# An antibody Fv against a cupin domain-containing protein

Target, a cupin domain-containing protein: MEKFSKLSVNESEPRTELHEQLGLTGSEISVNSMPAGAQVPFVHSHKQNEEVYGVLAGEAVMTLDGEDVVLKKGDWLRVSPDVKRQLRAATGGPVTFVCIQTKAGSLEGYTVDDAVIA

Starting Fv: VH: QVQLVESGGGVVRPGRSLRLSCAASGFTFSSSSMNWVRQAPGKGLEWVAYINKDGSKKYYRDSVKGRFTISRDDSKNTLYLQMNSLRTEDTAVYYCARITRGTFWDSPENEDYGVWGLGTTVTVSS VL: DIVMTQSPLSLSVTPGEPASISCRSSQSLVKFVYFISLDWYLQKPGHSPQLLIYLVSFRASGVPDRFSGSGSGTEYTLKISRVEAEDVGVYYCMQELKFPITFGQGTKLEIK

Backbone model:
Amino acid sequence: MEKFSKLSVNESEPRTELHEQLGLTGSEISVNSMPAGAQVPFVHSHKQNEEVYGVLAGEAVMTLDGEDVVLKKGDWLRVSPDVKRQLRAATGGPVTFVCIQTKAGSLEGYTVDDAVIA
Amino acid sequence: QVQLVESGGGVVRPGRSLRLSCAASGFTFSSSSMNWVRQAPGKGLEWVAYINKDGSKKYYRDSVKGRFTISRDDSKNTLYLQMNSLRTEDTAVYYCARITRGTFWDSPENEDYGVWGLGTTVTVSS
Amino acid sequence: DIVMTQSPLSLSVTPGEPASISCRSSQSLVKFVYFISLDWYLQKPGHSPQLLIYLVSFRASGVPDRFSGSGSGTEYTLKISRVEAEDVGVYYCMQELKFPITFGQGTKLEIK
């Protein structure tokens, strides 16, 4: 396994999944470019993974178990595995968002004591 | 209502040329990738050519590469297939079709996905 | 080229009975976890093809819920829970993952 890896995302791609090209072992990360008025083509949930959505540009609406939540640039949203979700871009313009997927409950190694200062 | 109507088919001898047209209406043609698909008598479906929405990418099946040219005129909402050096094996009904997605997302631009024209018959015979 | 192989190539069904058509691809059609480039078309006698199912399992507008699709990887299935007379025609699976776009050979469905 390489000690580090780098990937530059092409914003013209509708979706780029990072785990394979970067060799991630702890998460899946996608960068998504969704045109105005478009939506994820299905409603879904997860068995064990939580998701975090971060909006980098534009505006989206996330439907969560039938409730709509507006996400603007700079907003971040955590979604528990069993919540049914579907995201759509606002009609006024495209949205760019990041989705981070990790196993719920796996954040055990993150503390200030984990850092080793050189 | 989404509609695709092909024209320009006919009976020609081998080595001749035909130009097929496909008039599109009821959707935003300039945002859509387009395809030609053909069907020989009694045979299955065979993809022929693809053009993306801005015309910057074109792909062809190997058996027509160099002989057929796909093009589009967005000001007329029309798709074209120029067929040169026709062969008897090119005999088929030719459909224009929207069978490729422009994006992974479910969008208003993809509401007419999976729409085919009525077809135009090309017969190449001695 | 991705070869699409349908089975059976011909199917005769009593009205009201179920039907199942399989489609196998020579390589995986999965582009992303949620994006699998497999569609199903029906060509009724004397007509152009019509979309039934896109992205493996999503029914096109106006398609009755007796049609369903499933599968992943290299194996896909179209099911009709109760065949009706209007379902006669030739069914094609299609992949859009890689050019050239390819179709299965077709499965002719007839009423017995």

All structures and binding outcomes here are computed rather than measured. Antibody residues carry H: or L: for the heavy or light chain, target residues have no prefix, and numbering is sequential along each chain.

The site combines strand residues R15, E17 and N32 to M34 with loops bearing E13, P14 and G37 to H44. At the start, CDR-H3 sets H:W105 among P14, N32, M34, Q39 and V40, while the light chain covers R15, E17, F42 and H44. This Fv is the first reference.

## The CDR-H3 tip and neighbouring CDR-L1

The first change is H:D106->I. The aspartate rests on P41 and forms a backbone-to-backbone hydrogen bond with Q39. If you make this change, predicted binding goes up. Isoleucine keeps both interactions and also lies against Q39, although H:F104 leaves P41. A nonpolar side chain probably suits the proline ring better than a carboxylate does. This variant becomes the reference.

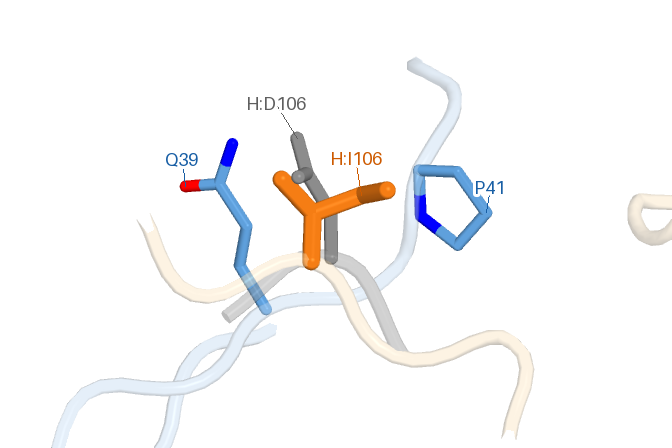
H:D106->I beside Q39 and P41, with the old side chain gray, the new one orange and target residues blue. Here and below, any dashes link polar atoms that lie close in one sampled model; the discussion ignores those that don't recur across predictions.

The next variant pairs H:P108->N with L:Y34->T. The proline grazes G37, and the tyrosine leans on F42 and H44. Assessed together, the changes give a binder predicted to underperform the reference. Threonine keeps the tyrosine's partners and adds V40, while asparagine finds no lasting contact. The pose shifts and H:W105 loses P14, N32 and V40, a loss that new contacts from H:F104 apparently cannot offset.

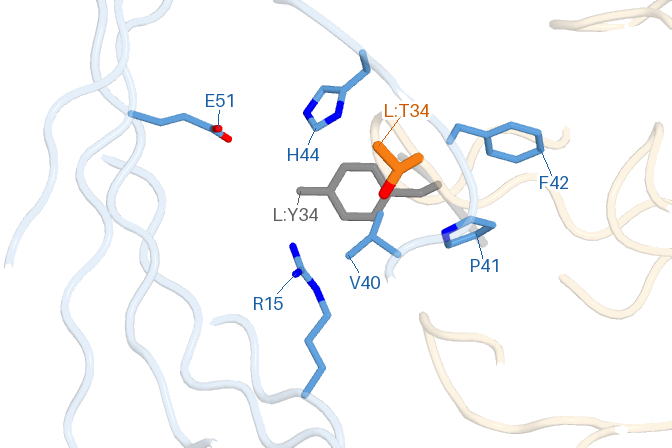
L:Y34->T beside V40, F42 and H44.

H:W105->Y replaces an indole that lies among P14, N32, S33, M34 and V40 and hydrogen-bonds to the S33 backbone. Carrying it, the Fv is predicted to bind much like the reference. Tyrosine meets M34, P35 and A38, while H:F104 takes up N32, M34 and V40, perhaps compensating. Tryptophan stays.

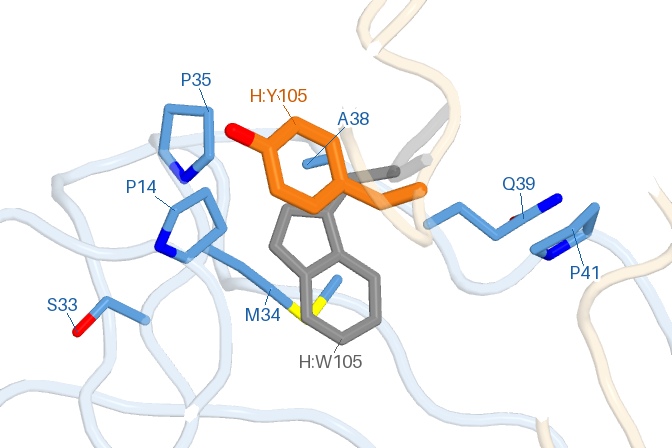
H:W105->Y among P14, S33, M34, P35 and A38.

H:T103->Y and L:Y34->R alter a threonine touching P14 and the tyrosine on F42 and H44. Under these changes, modelled affinity moves downward. H:Y103 keeps P14, but arginine only brushes F42. The Fv shifts, bringing CDR-H2 against S12 and E13 while H:W105 loses its S33 bond and L:F32 leaves E17. Those losses may outweigh the gains.

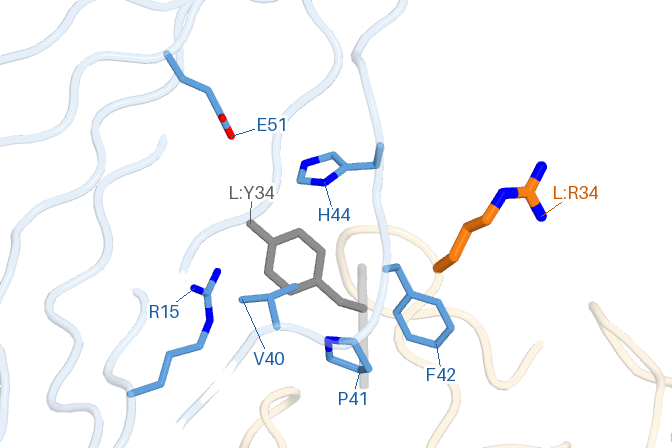
L:Y34->R near R15, F42 and H44.

H:W105->I, H:I106->N and L:Y34->L together replace the indole beside M34, the isoleucine on Q39 and P41, and the tyrosine on F42 and H44. If you make all three, predicted binding falls steeply. The Fv cannot be placed reliably, so its contacts offer no explanation, though disturbing several central side chains at once is a plausible cause.

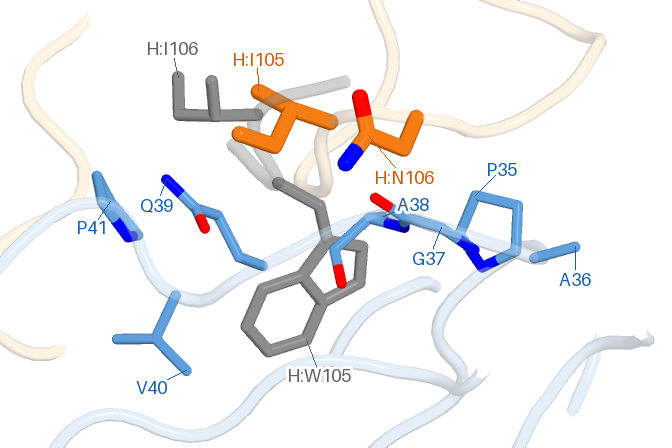
H:W105->I and H:I106->N, laid onto the reference pose near A38, Q39, V40 and P41.

## Around P14 and R15

Another variant combines H:F104->Y, L:F32->N and L:Y34->R. Both phenylalanines touch R15, L:F32 also meets E17, and the tyrosine covers F42 and H44. Assessed as a whole, it is expected to underperform the reference. H:Y104 keeps R15, but asparagine only skims R15 and E17. Arginine contacts V40 and H44, forms a salt bridge with E51 and hydrogen-bonds to Y53. It also approaches R15, where repulsion may cancel those benefits.

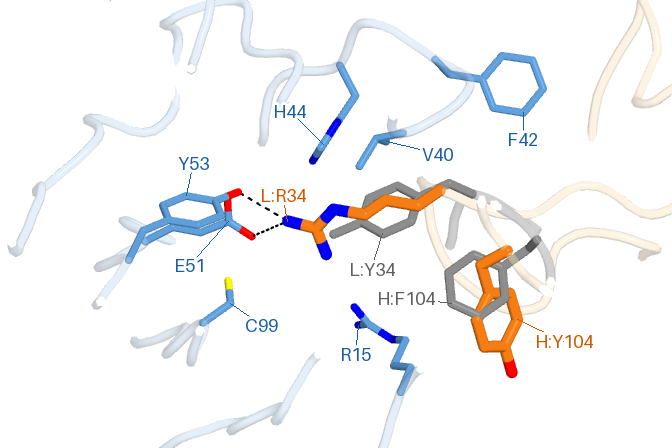
L:Y34->R and H:F104->Y with R15, H44, E51 and Y53.

H:K57->G removes a lysine that brushes E13, while L:F32->N and L:Y34->F alter the ring on R15 and E17 and the ring on F42 and H44. Carrying these, the Fv is predicted to be a weaker binder than the reference. Glycine makes no stable contact and asparagine keeps only R15, yet L:F34 spreads across R15, V40, P41, F42 and H44. The contacts single out no cause.

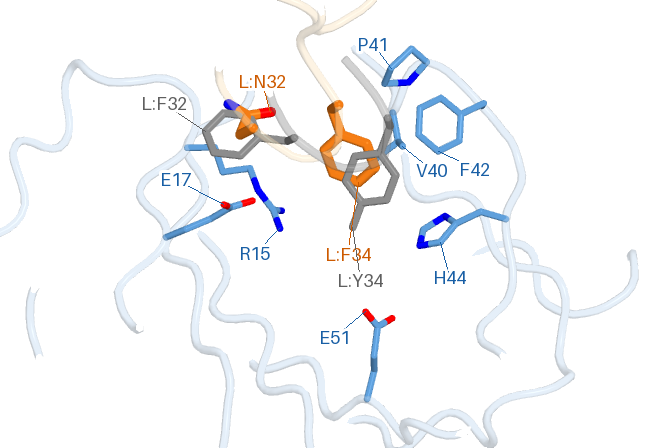
L:Y34->F and L:F32->N near R15, E17, F42 and H44.

H:F104->P replaces the heavy-chain ring lying against R15. Under this change, computed affinity moves upward. Proline settles against P14 instead, and its restricted backbone may help hold the adjacent H:W105 in position. This variant becomes the reference.

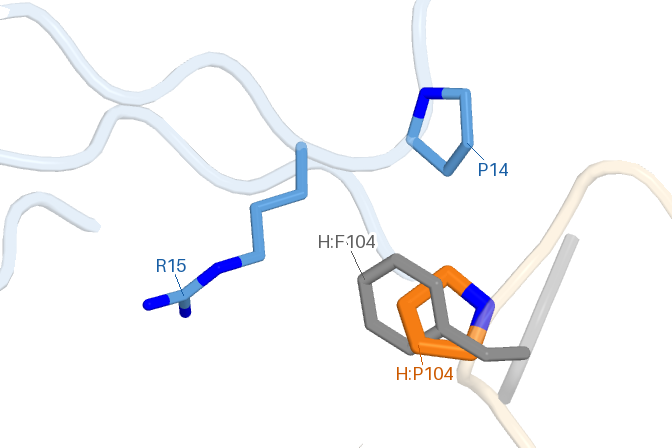
H:F104->P beside P14 and R15.

H:G102->D comes with L:Y34->E. The glycine lightly touches P14, and the tyrosine now rests on V40, P41 and H44. If you make both changes, predicted binding goes up. Aspartate stays at the edge of P14, while glutamate keeps V40 and H44 and forms a salt bridge with R15. Nearby, H:P104 gains R15, L:I36 gains F42 and L:L55 gains P41. Charge pairing or better seating could contribute, but this variant cannot separate the changes. Both enter the reference.

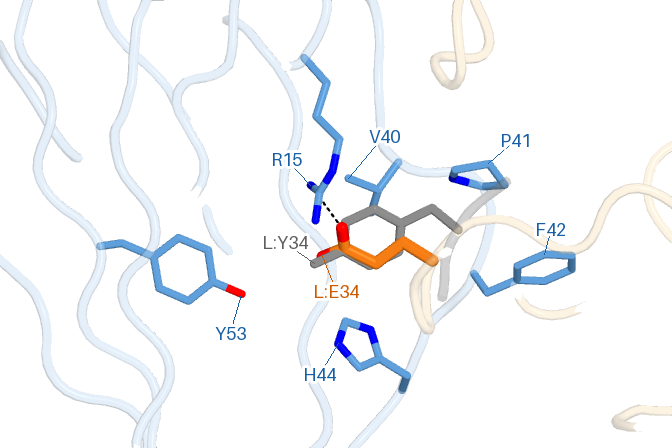
L:Y34->E beside R15, V40 and H44.

## Along the target loop from P35 to H44

H:S107->Y, H:P108->H and L:V33->I enlarge residues that respectively graze A38, graze G37 and rest on H44. Assessed with all three, the binder is predicted to underperform the reference. Tyrosine lies against P35 and A38, and the other two keep their partners. H:W105 loses a hydrogen bond that the reference makes to the P14 backbone, suggesting that added bulk unsettles it.

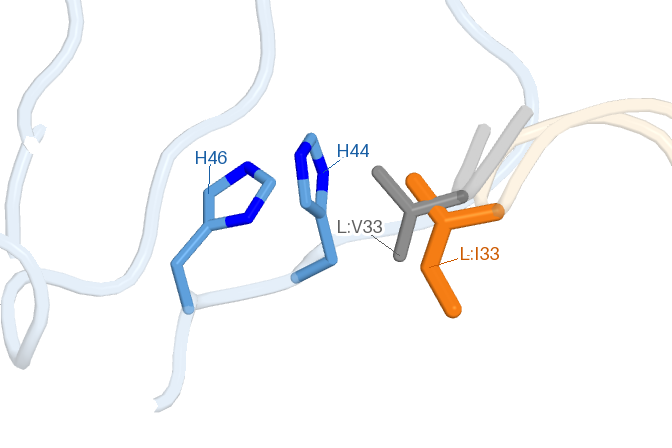
L:V33->I near H44 and H46.

H:T103->W, H:P108->S and L:E34->F replace the threonine on P14, the proline skimming G37 and the glutamate paired with R15. Carrying them, the Fv is expected to be a far weaker binder. H:W103 keeps P14, serine has no steady partner, and phenylalanine covers V40, P41, F42 and H44. The salt bridge disappears, and H:W105 loses its P14 bond and R15 contact, so the penalty may have several sources.

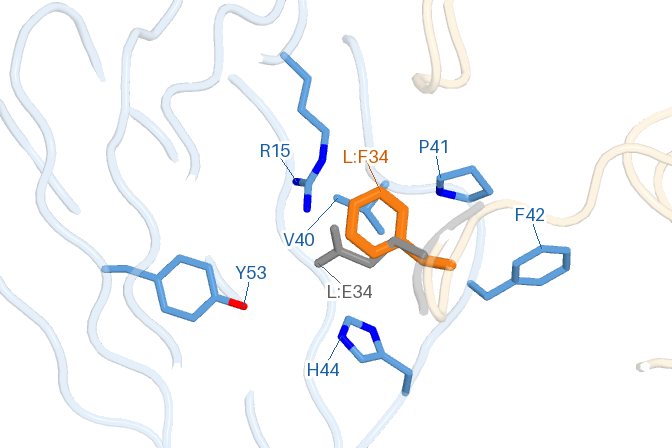
L:E34->F among R15, V40, P41, F42 and H44.

L:F35->N removes a ring in glancing contact with F42. Under this change, predicted affinity hardly moves. Asparagine makes no lasting contact and L:E34 slips off H44, so the ring seems to contribute little. The reference is kept.

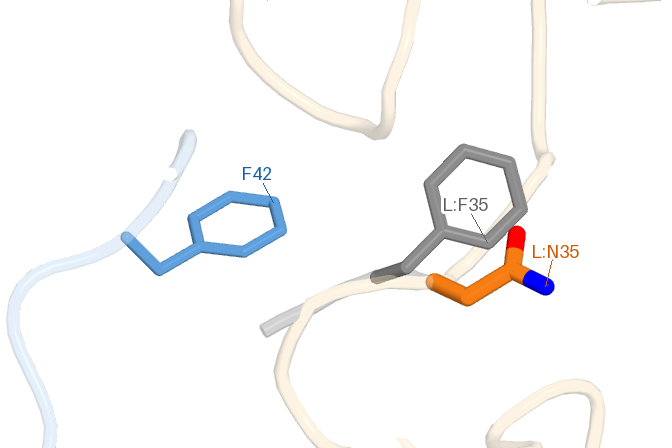
L:F35->N beside F42.

H:W105->T, H:I106->Q and H:S107->I replace the indole bonded to the P14 and S33 backbones, the isoleucine at Q39 and P41, and the serine brushing A38. If you make these changes, predicted binding drops sharply. No dependable pose emerges. Threonine is probably too small for the indole's space, though its effect is not isolated.

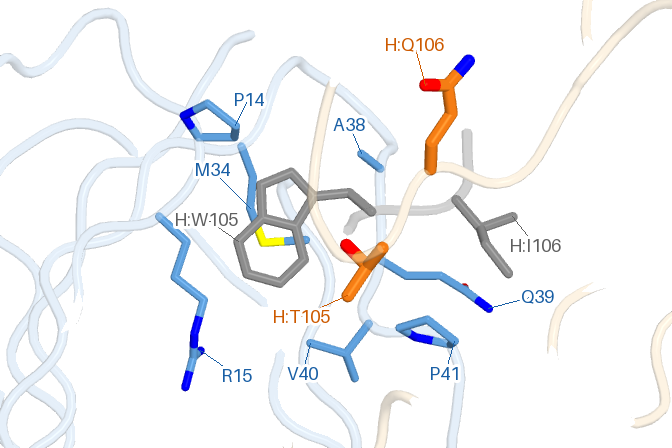
H:W105->T and H:I106->Q, laid onto the reference pose near P14, M34, Q39 and P41.

## The charged edge at E13, R15 and E17

L:E34->Y restores the starting residue in place of the glutamate that pairs with R15 and touches V40 and H44. Assessed alone, it gives a binder predicted to perform like the reference. Tyrosine lies against R15, V40 and P41, apparently matching the salt bridge's worth. This suggests that H:G102->D supplied much of the earlier gain, although its slight contact does not explain how. The reference keeps glutamate.

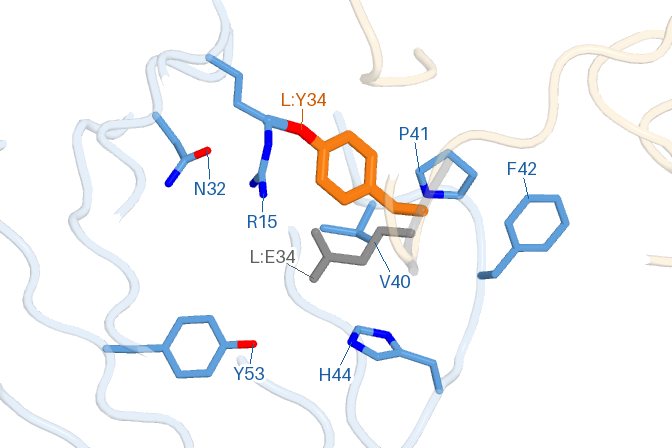
L:E34->Y beside R15, V40 and P41.

H:N52->R joins L:F32->N and L:E34->Y. The old asparagine has no regular target partner, while the phenylalanine and glutamate both engage R15. Carrying these changes, the Fv is predicted to be a stronger binder than the reference. H:R52 and its neighbour H:K53 form salt bridges with E13, L:N32 grazes E17, and tyrosine rests on R15 and V40. Since L:E34->Y alone is neutral, pairing with E13 is a plausible source of the gain, though L:F32->N may contribute. All three are kept.

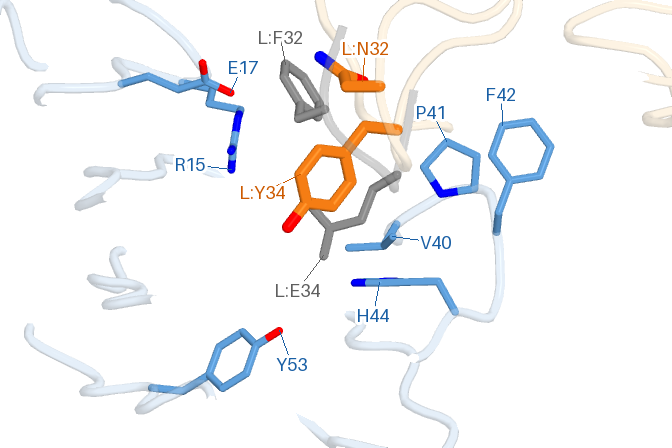
L:E34->Y and L:F32->N near R15, E17 and V40.

## The whole interface

This last variant is the best overall and is predicted to bind far better than the start. It carries H:N52->R, H:G102->D, H:F104->P, H:D106->I and L:F32->N.

Final Fv: VH: QVQLVESGGGVVRPGRSLRLSCAASGFTFSSSSMNWVRQAPGKGLEWVAYIRKDGSKKYYRDSVKGRFTISRDDSKNTLYLQMNSLRTEDTAVYYCARITRDTPWISPENEDYGVWGLGTTVTVSS VL: DIVMTQSPLSLSVTPGEPASISCRSSQSLVKNVYFISLDWYLQKPGHSPQLLIYLVSFRASGVPDRFSGSGSGTEYTLKISRVEAEDVGVYYCMQELKFPITFGQGTKLEIK

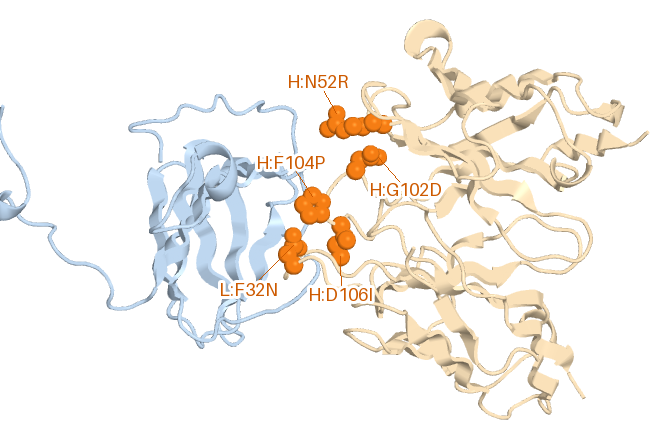
The final complex, with the target pale blue, the binder pale orange and side chains that differ from the start as orange spheres.

The predictions favor a large aromatic at H:105 against M34, where tryptophan can also bond to the target backbone. They favor proline before it, facing P14, and nonpolar isoleucine after it, against Q39 and P41. At the edges, positive side chains at H:52 and H:53 complement E13, and aspartate at H:102 appears useful. L:34 can meet R15 and V40 with either tyrosine or glutamate, while hydrophobic L:V33, L:I36, L:L55 and L:F58 cover P41, F42 and H44.

The predictions disfavor a smaller, nonaromatic H:105 combined with a polar H:106, arginine at L:34 near R15, and bulky rings at H:103 or H:107. Every variant replacing H:P108 also fares worse. These cautions come from combined changes, so they apply less certainly to any single residue.